Researcher: The target is a thioesterase family protein from Sphingomonadales: MTLPDTPEAMRAHIEREGVAASPFTSFLGLEVVRCWQGTCELALTVRPDLTQSHGTLHSGVLSSLADIVCGFAAVSQCGAVVTANVTTHMLGPARVGDRVYANATVKRAGKRQVVVTADFHASNGAEERLIVTASATLVRIG

The starting design is a 76-residue minibinder: MTLLEFAKMLLEEARLYKAAGDKELQGFVRRQGKMLANSVAQDEPDNQEAKATLRQIQAIVSESPAFVAFIDRVLN

Predicted starting complex, target first:
């Protein structure tokens, strides 16, 4: 499968194949801000049904985002991949109404392995705070 | 893509999104710029051309004091 050859076509491909086609990813309400040539930003507005005890965004949602954003970044440069490992470090909370931006960048695209790093920021309109740092190893299958 | 190639791509996007007035994508540039700066500082600390490109991005996004301070801190 050839990769889309413009930023707009890649974004549309990711929205269709990575978000709309996946019930779980669609449920999260993810927005694809930009996804092109090994970089990806996803956005999520924190809804009450995504929170855990203490009213903060569930860490399971953040872990899922780390997998998703790193995967999308890898696809945008390398084509089809599967996740081998995701490591997520939770650094701070996000609360209902915050907008969370997940940003991933391919660090190394090897013959078989793709290494991706990601940072998440939460914004309440006034400040952006780093809330997650993550890394992933993915394996090319194409 | 090398870190320098990434920096040059992001610089072009910074110019484009600022000219278009696209606040969401200007935010993308800031967030990706931080990751790029960390990667340059960690993996290629002597890559002066990548650092210079990051300084150009910094100048385009200068209305974000937090971003300016971050780039200054990471690149010295």
């Amino acid at each position: 499968m050839t990769l889309p050859d413009t930023p707009e076509a890649m974004r549309a491909h990711i929205e269709r194949e990575g978000v709309a086609a996946s019930p779980f990813t669609s449920f999260l309400g993810l927005e694809v801000v930009r996804c092109w040539q090994g970089t990806c930003e996803l956005a999520l507005t924190v809804r009450p049904d995504l929170t855990q005890s203490h009213g903060t965004l569930h860490s399971g949602v953040l872990s899922s985002l780390a997998d998703i954003v790193c995967g999308f970044a890898a696809v945008s440069q390398c084509g089809a991949v599967v996740t081998a490992n995701v490591t997520t470090h939770m650094l701070g909370p996000a609360r209902v109404g915050d907008r969370v931006y997940a940003n991933a960048t391919v660090k190394r695209a090897g013959k078989r392995q793709v290494v991706v790093t990601a940072d998440f920021h939460a914004s309440n309109g006034a400040e952006e705070r780093l809330i997650v740092t993550a890394s992933a190893t993915l394996v090319r299958i194409g | 893509m090398t870190l320098l190639e990434f920096a040059k791509m992001l610089l072009e996007e910074a110019r484009l999104y600022k000219a278009a007035g696209d606040k969401e994508l200007q935010g993308f540039v800031r967030r990706q710029g931080k990751m790029l700066a960390n990667s340059v500082a960690q993996d290629e600390p002597d890559n002066q051309e990548a650092k210079a490109t990051l300084r150009q991005i910094q100048a385009i996004v200068s209305e974000s004091p937090a971003f300016v301070a971050f780039i200054d801190r990471v690149l010295n």

How does it sit?

Modeller: The structures here are models, so every effect on binding is a prediction too, with nothing measured. The binder lays two helices against a site made mostly of strands. Helix 1 meets the target's R34, Q37, T39 and T105. Helix 2 runs from the target's V33 and R99, across E41 and N103, to K107.

Researcher: The binder's E13, in helix 1, forms a salt bridge with the target's R34. Gain, loss or no change from E to K at position 13?

Modeller: A large predicted loss. The mutant has no reliable placement on the target. Lysine puts a positive charge beside an arginine, probably turning attraction into repulsion.

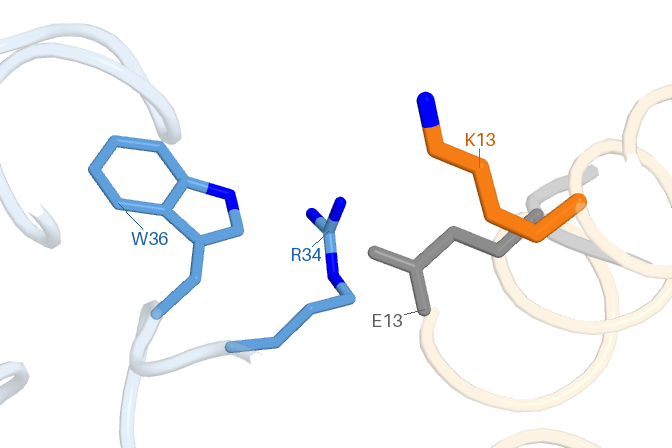
E to K at position 13 near the target's R34 and W36, with the old side chain gray, the new one orange and target residues blue. These views use one predicted model apiece and draw its polar contacts as dashes; only those that persist from model to model count as bonds in the text.

Researcher: Next is Q to S at position 32, in helix 2. The glutamine rests on the target's T39 and hydrogen bonds to N103, T105 and the A104 backbone. Where does this mutant land relative to the parent?

Modeller: Above it in the predictions, so it becomes the parent. Serine keeps only the N103 bond. The binder's F28 now reaches the target's T39, while its Y17 loses a hydrogen bond to R34. A smaller side chain may let the helix settle more comfortably against the strands.

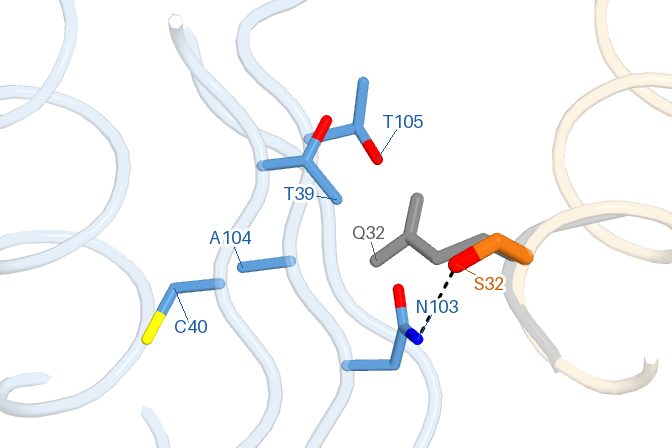
Q to S at position 32, with the target's T39, N103, A104 and T105.

Researcher: Now two together in helix 2: M to L at position 35 and D to E at position 43. M35 lies against the target's N103, A118 and D119, and D43 pairs with K107. Does binding get worse or better?

Modeller: Worse, most likely. Leucine keeps N103 and D119 but leaves A118, and glutamate retains the salt bridge. These small shifts don't show which mutation is responsible.

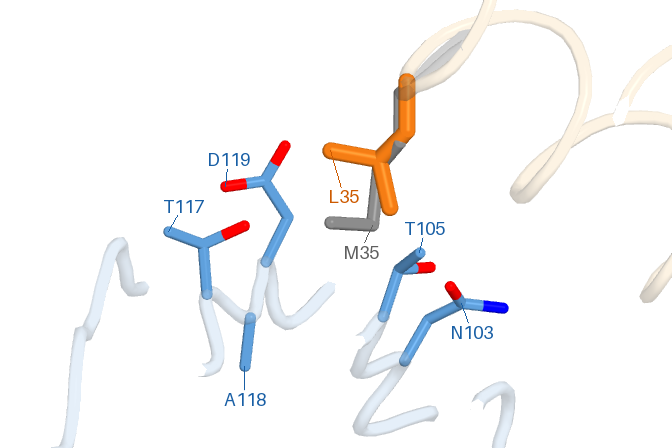
M to L at position 35, with the target's N103, A118 and D119.

Researcher: Is M to L at position 35 alone, changing that same contact with N103, A118 and D119, an upgrade?

Modeller: No, it's a predicted sideways move, and the parent stays. Leucine touches the target's A104, T105, A118 and D119, so either hydrophobic side chain seems to fit. That suggests the previous loss came from E43 or from the combination.

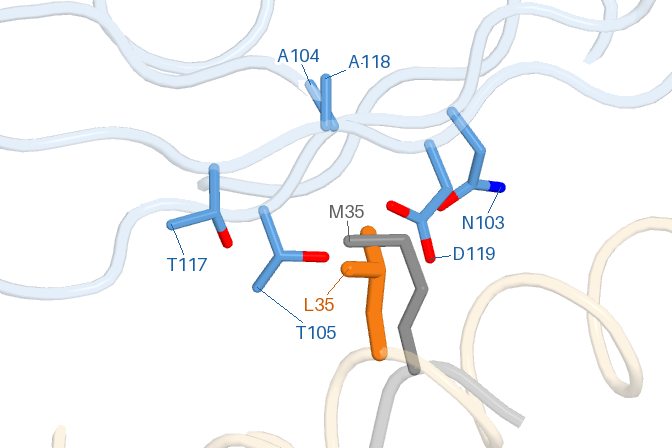
M to L at position 35, with the target's A104, T105, A118 and D119.

Researcher: The binder's R31, in helix 2, makes salt bridges with the target's E41 and E128 and leans on Y101 and H121. Gain, loss or no change from R to F at position 31?

Modeller: A heavy loss is predicted, with no convincing bound arrangement. Phenylalanine could pack against rings, but it cannot pair with the two glutamates, which is probably what matters.

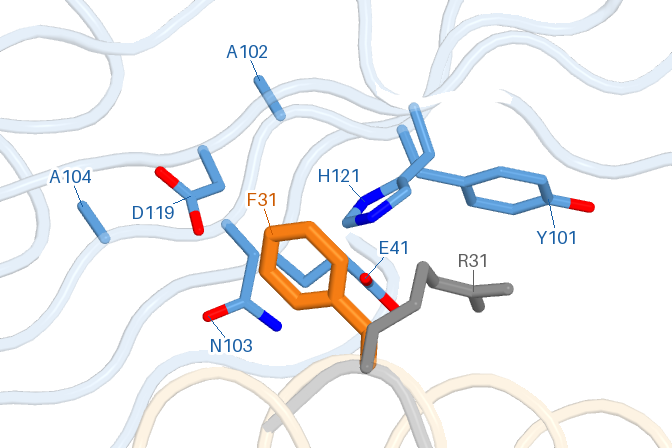
R to F at position 31, overlaid on the parent's pose, with the target's E41, Y101 and H121.

Researcher: The binder's L25, early in helix 2, sits against the target's V33 and R34. Where does L to V at position 25 land?

Modeller: Far below the parent, as modelled. Valine makes no lasting contact, and the binder's F28 comes away from T39. Valine is likely too short to reach, and its branching near the backbone suits helices less well.

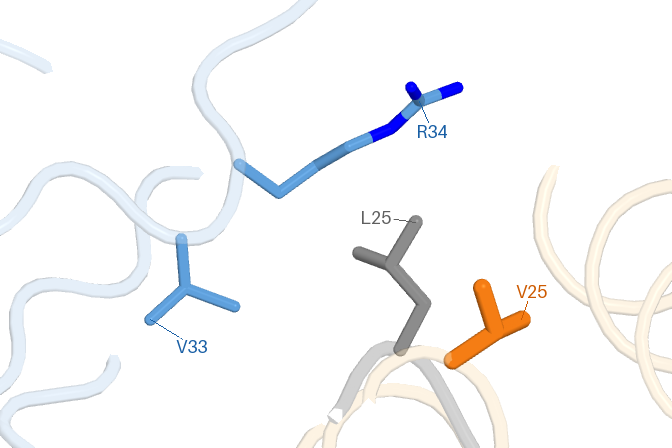
L to V at position 25, with the target's V33 and R34.

Researcher: Take E to H at position 13 with D to Q at position 43. The old residues pair with the target's R34 and K107, respectively. Is binding worse or better?

Modeller: Much worse, most likely. Histidine still touches and hydrogen bonds to R34, while glutamine only grazes K107. The binder's Y17 and S39 gain hydrogen bonds, but these apparently can't replace two salt bridges. The cost can't be divided between the mutations.

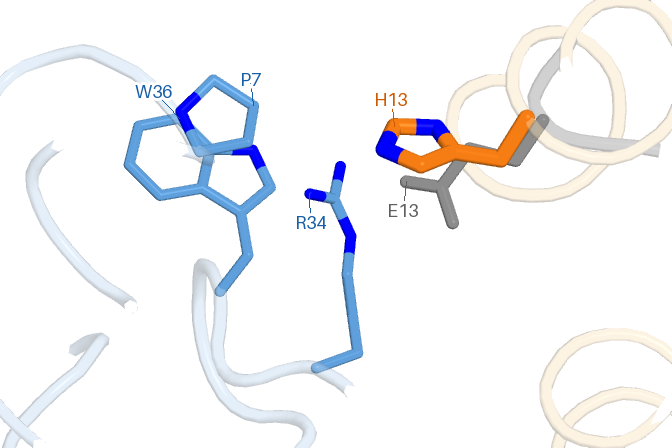
E to H at position 13, with the target's R34 and W36.

Researcher: In the parent, helix 1's Y17 just brushes the target's R34. Is Y to R at position 17 an upgrade?

Modeller: No, it's a steep predicted downgrade. Arginine finds no stable partner, and the binder's F28 and M35 lose touch with T39 and D119. Added positive charge near R34 may push the binder out of position.

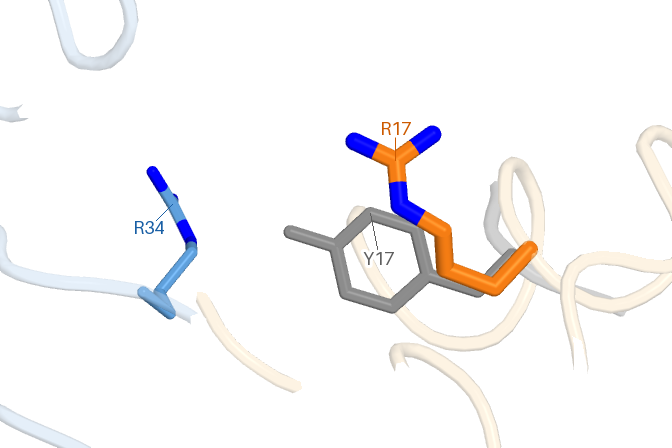
Y to R at position 17, with the target's R34.

Researcher: Gain, loss or no change from R to N at position 31, replacing the arginine that pairs with the target's E41 and E128?

Modeller: A large loss in the prediction, and the binder's position becomes uncertain. Asparagine is polar but short and neutral, so it presumably cannot bridge those glutamates.

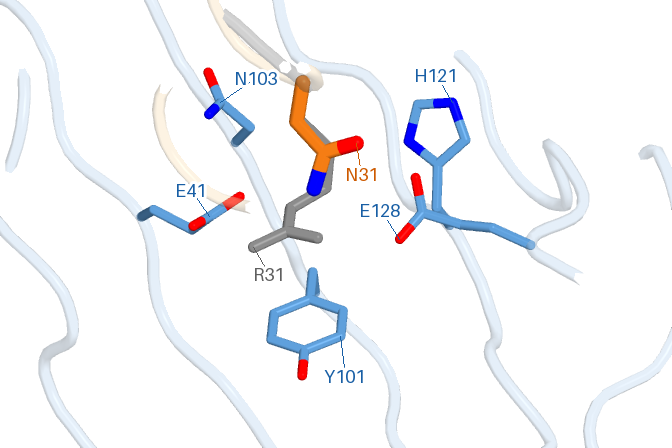
R to N at position 31, overlaid on the parent's pose, with the target's E41 and E128.

Researcher: Next come E to I at position 24 and R to T at position 31. E24, in helix 2, touches the target's V33 and pairs with R99, though it lies near the like-charged E31. R31 holds E41 and E128. Where does the mutant land?

Modeller: Far below the parent in predicted binding, with no dependable placement. Both positions lose the charge needed for their salt bridges. Losing R31 could be enough, so this says little about isoleucine.

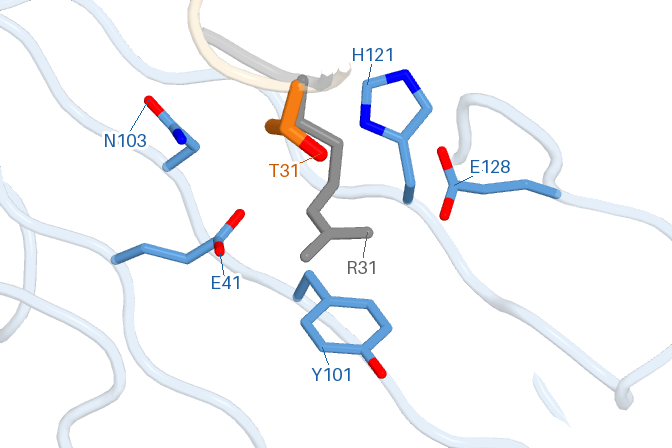
R to T at position 31, overlaid on the parent's pose, with the target's E41 and E128.

Researcher: The binder's F28, in helix 2, covers the target's R34, T39 and E41. Does binding get worse or better with F to L at position 28?

Modeller: Much worse, most likely, and the model settles on no clear complex. Leucine is hydrophobic too, but it probably takes a broad, flat ring to span those side chains.

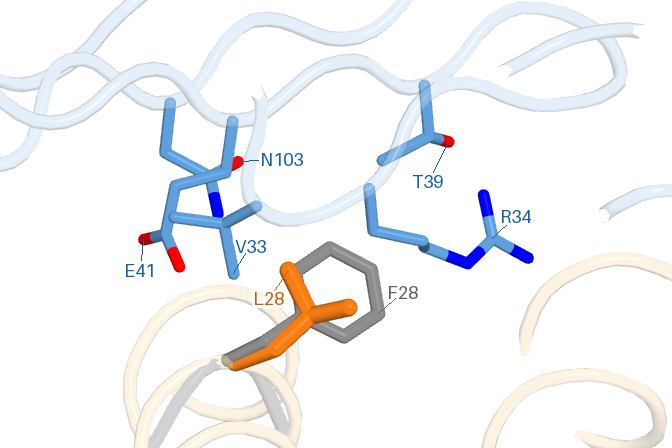
F to L at position 28, overlaid on the parent's pose, with the target's R34, T39 and E41.

Researcher: Consider R to A at position 31 with K to E at position 34. R31 bridges the target's E41 and E128, while K34, a helical turn along, skims H121 and E128. Is that an upgrade?

Modeller: No, the prediction is a severe downgrade, without a trustworthy binding position. Alanine removes the bridges and glutamate brings negative charge toward E128. Either could hurt, and their effects aren't separated.

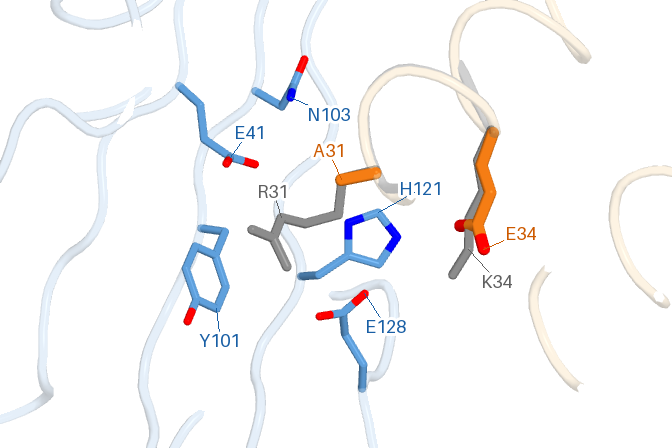
R to A at position 31 and K to E at position 34, overlaid on the parent's pose, with the target's H121, E41 and E128.

Researcher: Gain, loss or no change from R to D at position 31, where arginine meets the target's E41 and E128?

Modeller: A large computed loss, with no credible docking. Aspartate gives up the arginine's reach and would probably repel both glutamates.

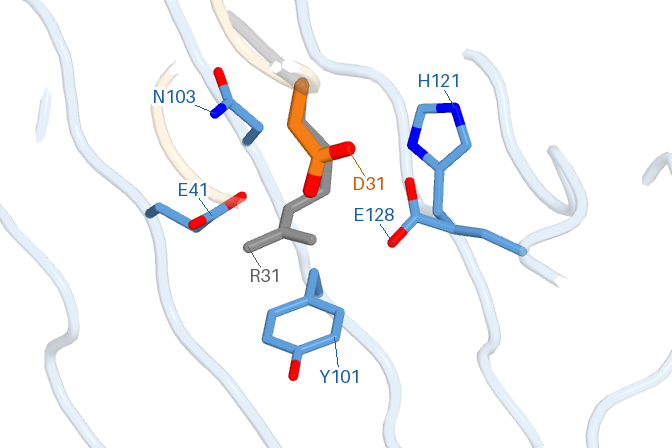
R to D at position 31, overlaid on the parent's pose, with the target's E41 and E128.

Researcher: Where does E to L at position 13 with E to I at position 24 land? Those glutamates pair with the target's R34 and R99, respectively.

Modeller: Far below the parent, by prediction, and without a well-defined complex. Hydrophobic side chains offer those arginines no counter-charge, a plausible cause, though neither mutation is isolated.

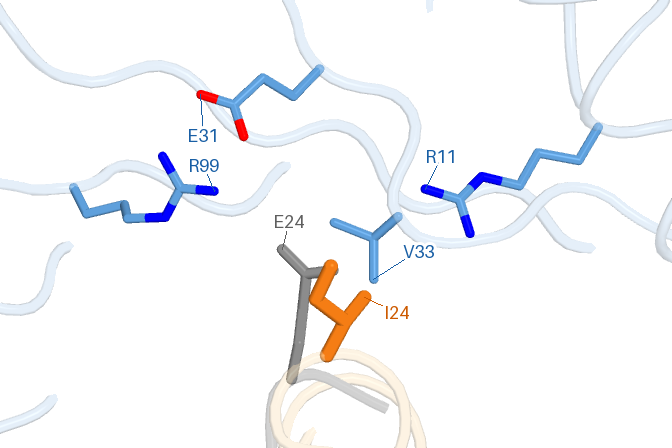
E to I at position 24, overlaid on the parent's pose, with the target's E31, V33 and R99.

Researcher: Now F to R at position 6 and S to Y at position 39. F6, in helix 1, rests on the target's T105, and S39, in helix 2, hardly reaches K107. Does binding get worse or better?

Modeller: Better, most likely, and this is the new parent. Arginine keeps the T105 contact and hydrogen bonds to the target's Q77 and the Q37 backbone. Tyrosine lies against T105, K107 and T117, hydrogen bonding to T117 and the T105 backbone. The binder's Y17 and K34 also gain bonds to R34 and H121. Both new side chains combine reach with polar tips, which seems to suit this surface, but neither can be credited alone.

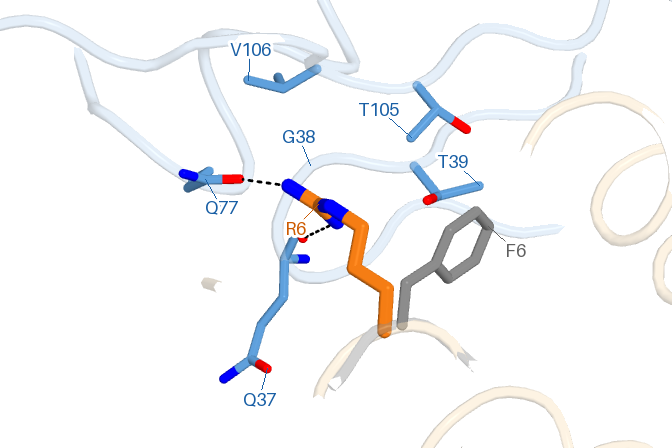
F to R at position 6, with the target's Q37, Q77 and T105.

Researcher: In this parent, the binder's M35 touches the target's N103, T117, A118 and D119. Is M to L at position 35 an upgrade?

Modeller: Yes, it's a predicted upgrade, and it is carried forward. Leucine sits on A104 and T105, and the binder's Y39 adds a hydrogen bond to the T117 backbone. The same mutation made no clear difference earlier, so its value appears to depend on its neighbours. Perhaps leucine leaves the tyrosine more room.

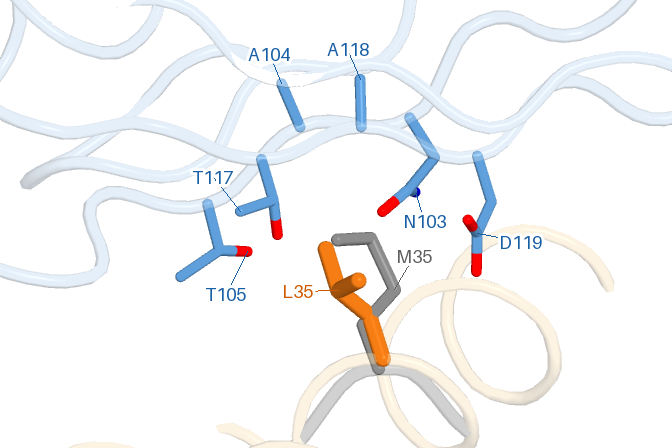
M to L at position 35, with the target's A104, T105 and T117.

Researcher: Gain, loss or no change from E to P at position 24 with L to I at position 35? E24 meets the target's V33 and R99, and L35 its A104 and T105.

Modeller: A large predicted loss, leaving no reliable pose. Proline cannot pair with R99 and may distort the helix, while isoleucine's branching may spoil the fit. Either could be responsible.

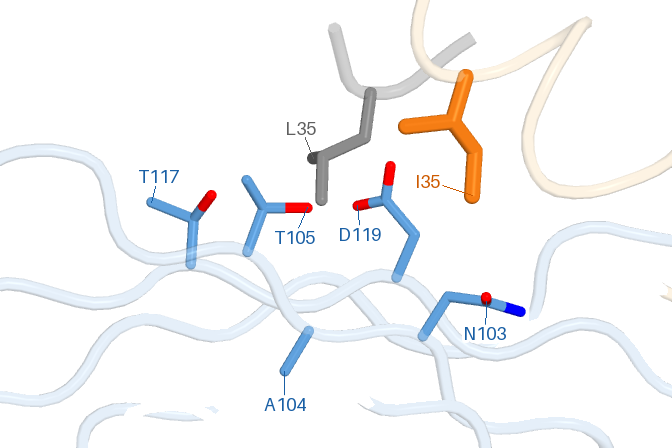
L to I at position 35, with the target's A104 and T105.

Researcher: The binder's R31 now touches the target's N103 as well as Y101 and H121, and still bridges E41 and E128. Where does R to H at position 31 land?

Modeller: Far below the parent in the predictions, again with no firm placement. Histidine is shorter and mostly neutral, so like the other replacements it probably fails to supply a far-reaching positive charge.

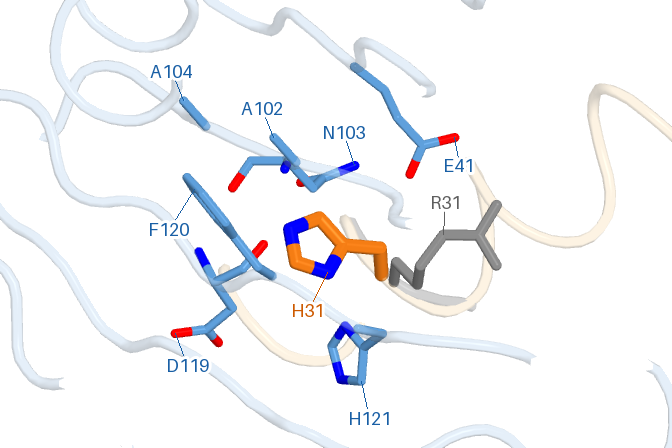
R to H at position 31, overlaid on the parent's pose, with the target's E41, N103 and H121.

Researcher: Take M to E at position 1 with D to E at position 43. M1, in the opening loop, touches the target's Q37, and D43 pairs with K107. Is binding worse or better?

Modeller: Much worse, most likely. E1 hydrogen bonds to Q77 instead, and E43 rests against K107 and keeps the salt bridge. The contacts don't explain so large a drop.

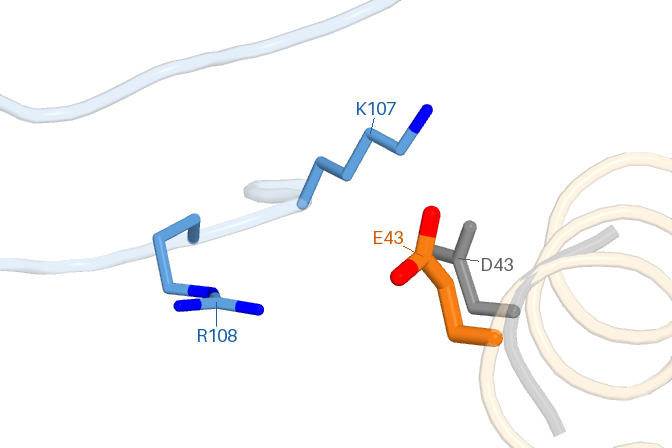
D to E at position 43, with the target's K107 and R108.

Researcher: Which design comes out best overall?

Modeller: The one with F to R at position 6, Q to S at position 32, M to L at position 35 and S to Y at position 39. It is predicted to bind far better than the start, with a confidently modelled interface. Its sequence is: MTLLERAKMLLEEARLYKAAGDKELQGFVRRSGKLLANYVAQDEPDNQEAKATLRQIQAIVSESPAFVAFIDRVLN

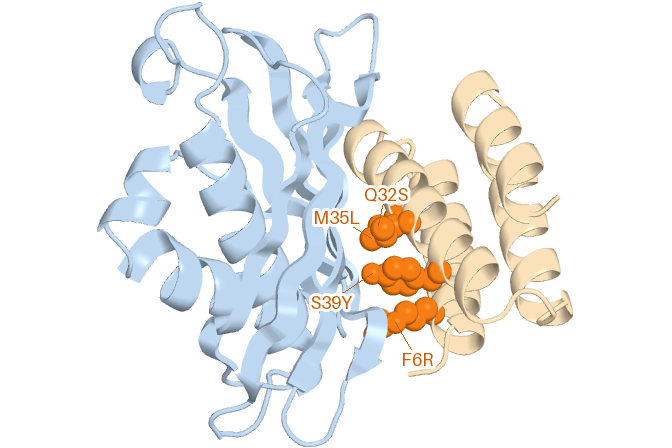
The final complex, with the target pale blue, the binder pale orange and side chains that differ from the start as orange spheres.

Researcher: So what does this target want from a binder?

Modeller: The predictions favor matched charges around a closely fitted hydrophobic patch. The clearest case is the binder's R31, facing the target's E41 and E128, where every replacement fares badly. They also favor E13 and Y17 beside the target's R34, with the binder's F28 and L25 covering the surface around V33, R34 and T39. The binder's E24 and D43, facing R99 and K107, look worth keeping, though they only change alongside other mutations.

Along the target's strand from N103 to K107, the predictions favor a small polar S32 and, once R6 and Y39 are present as a pair, leucine at 35. They argue against positive charge at binder positions 13 and 17, smaller side chains at 25 and 28, and giving up the arginine at 31.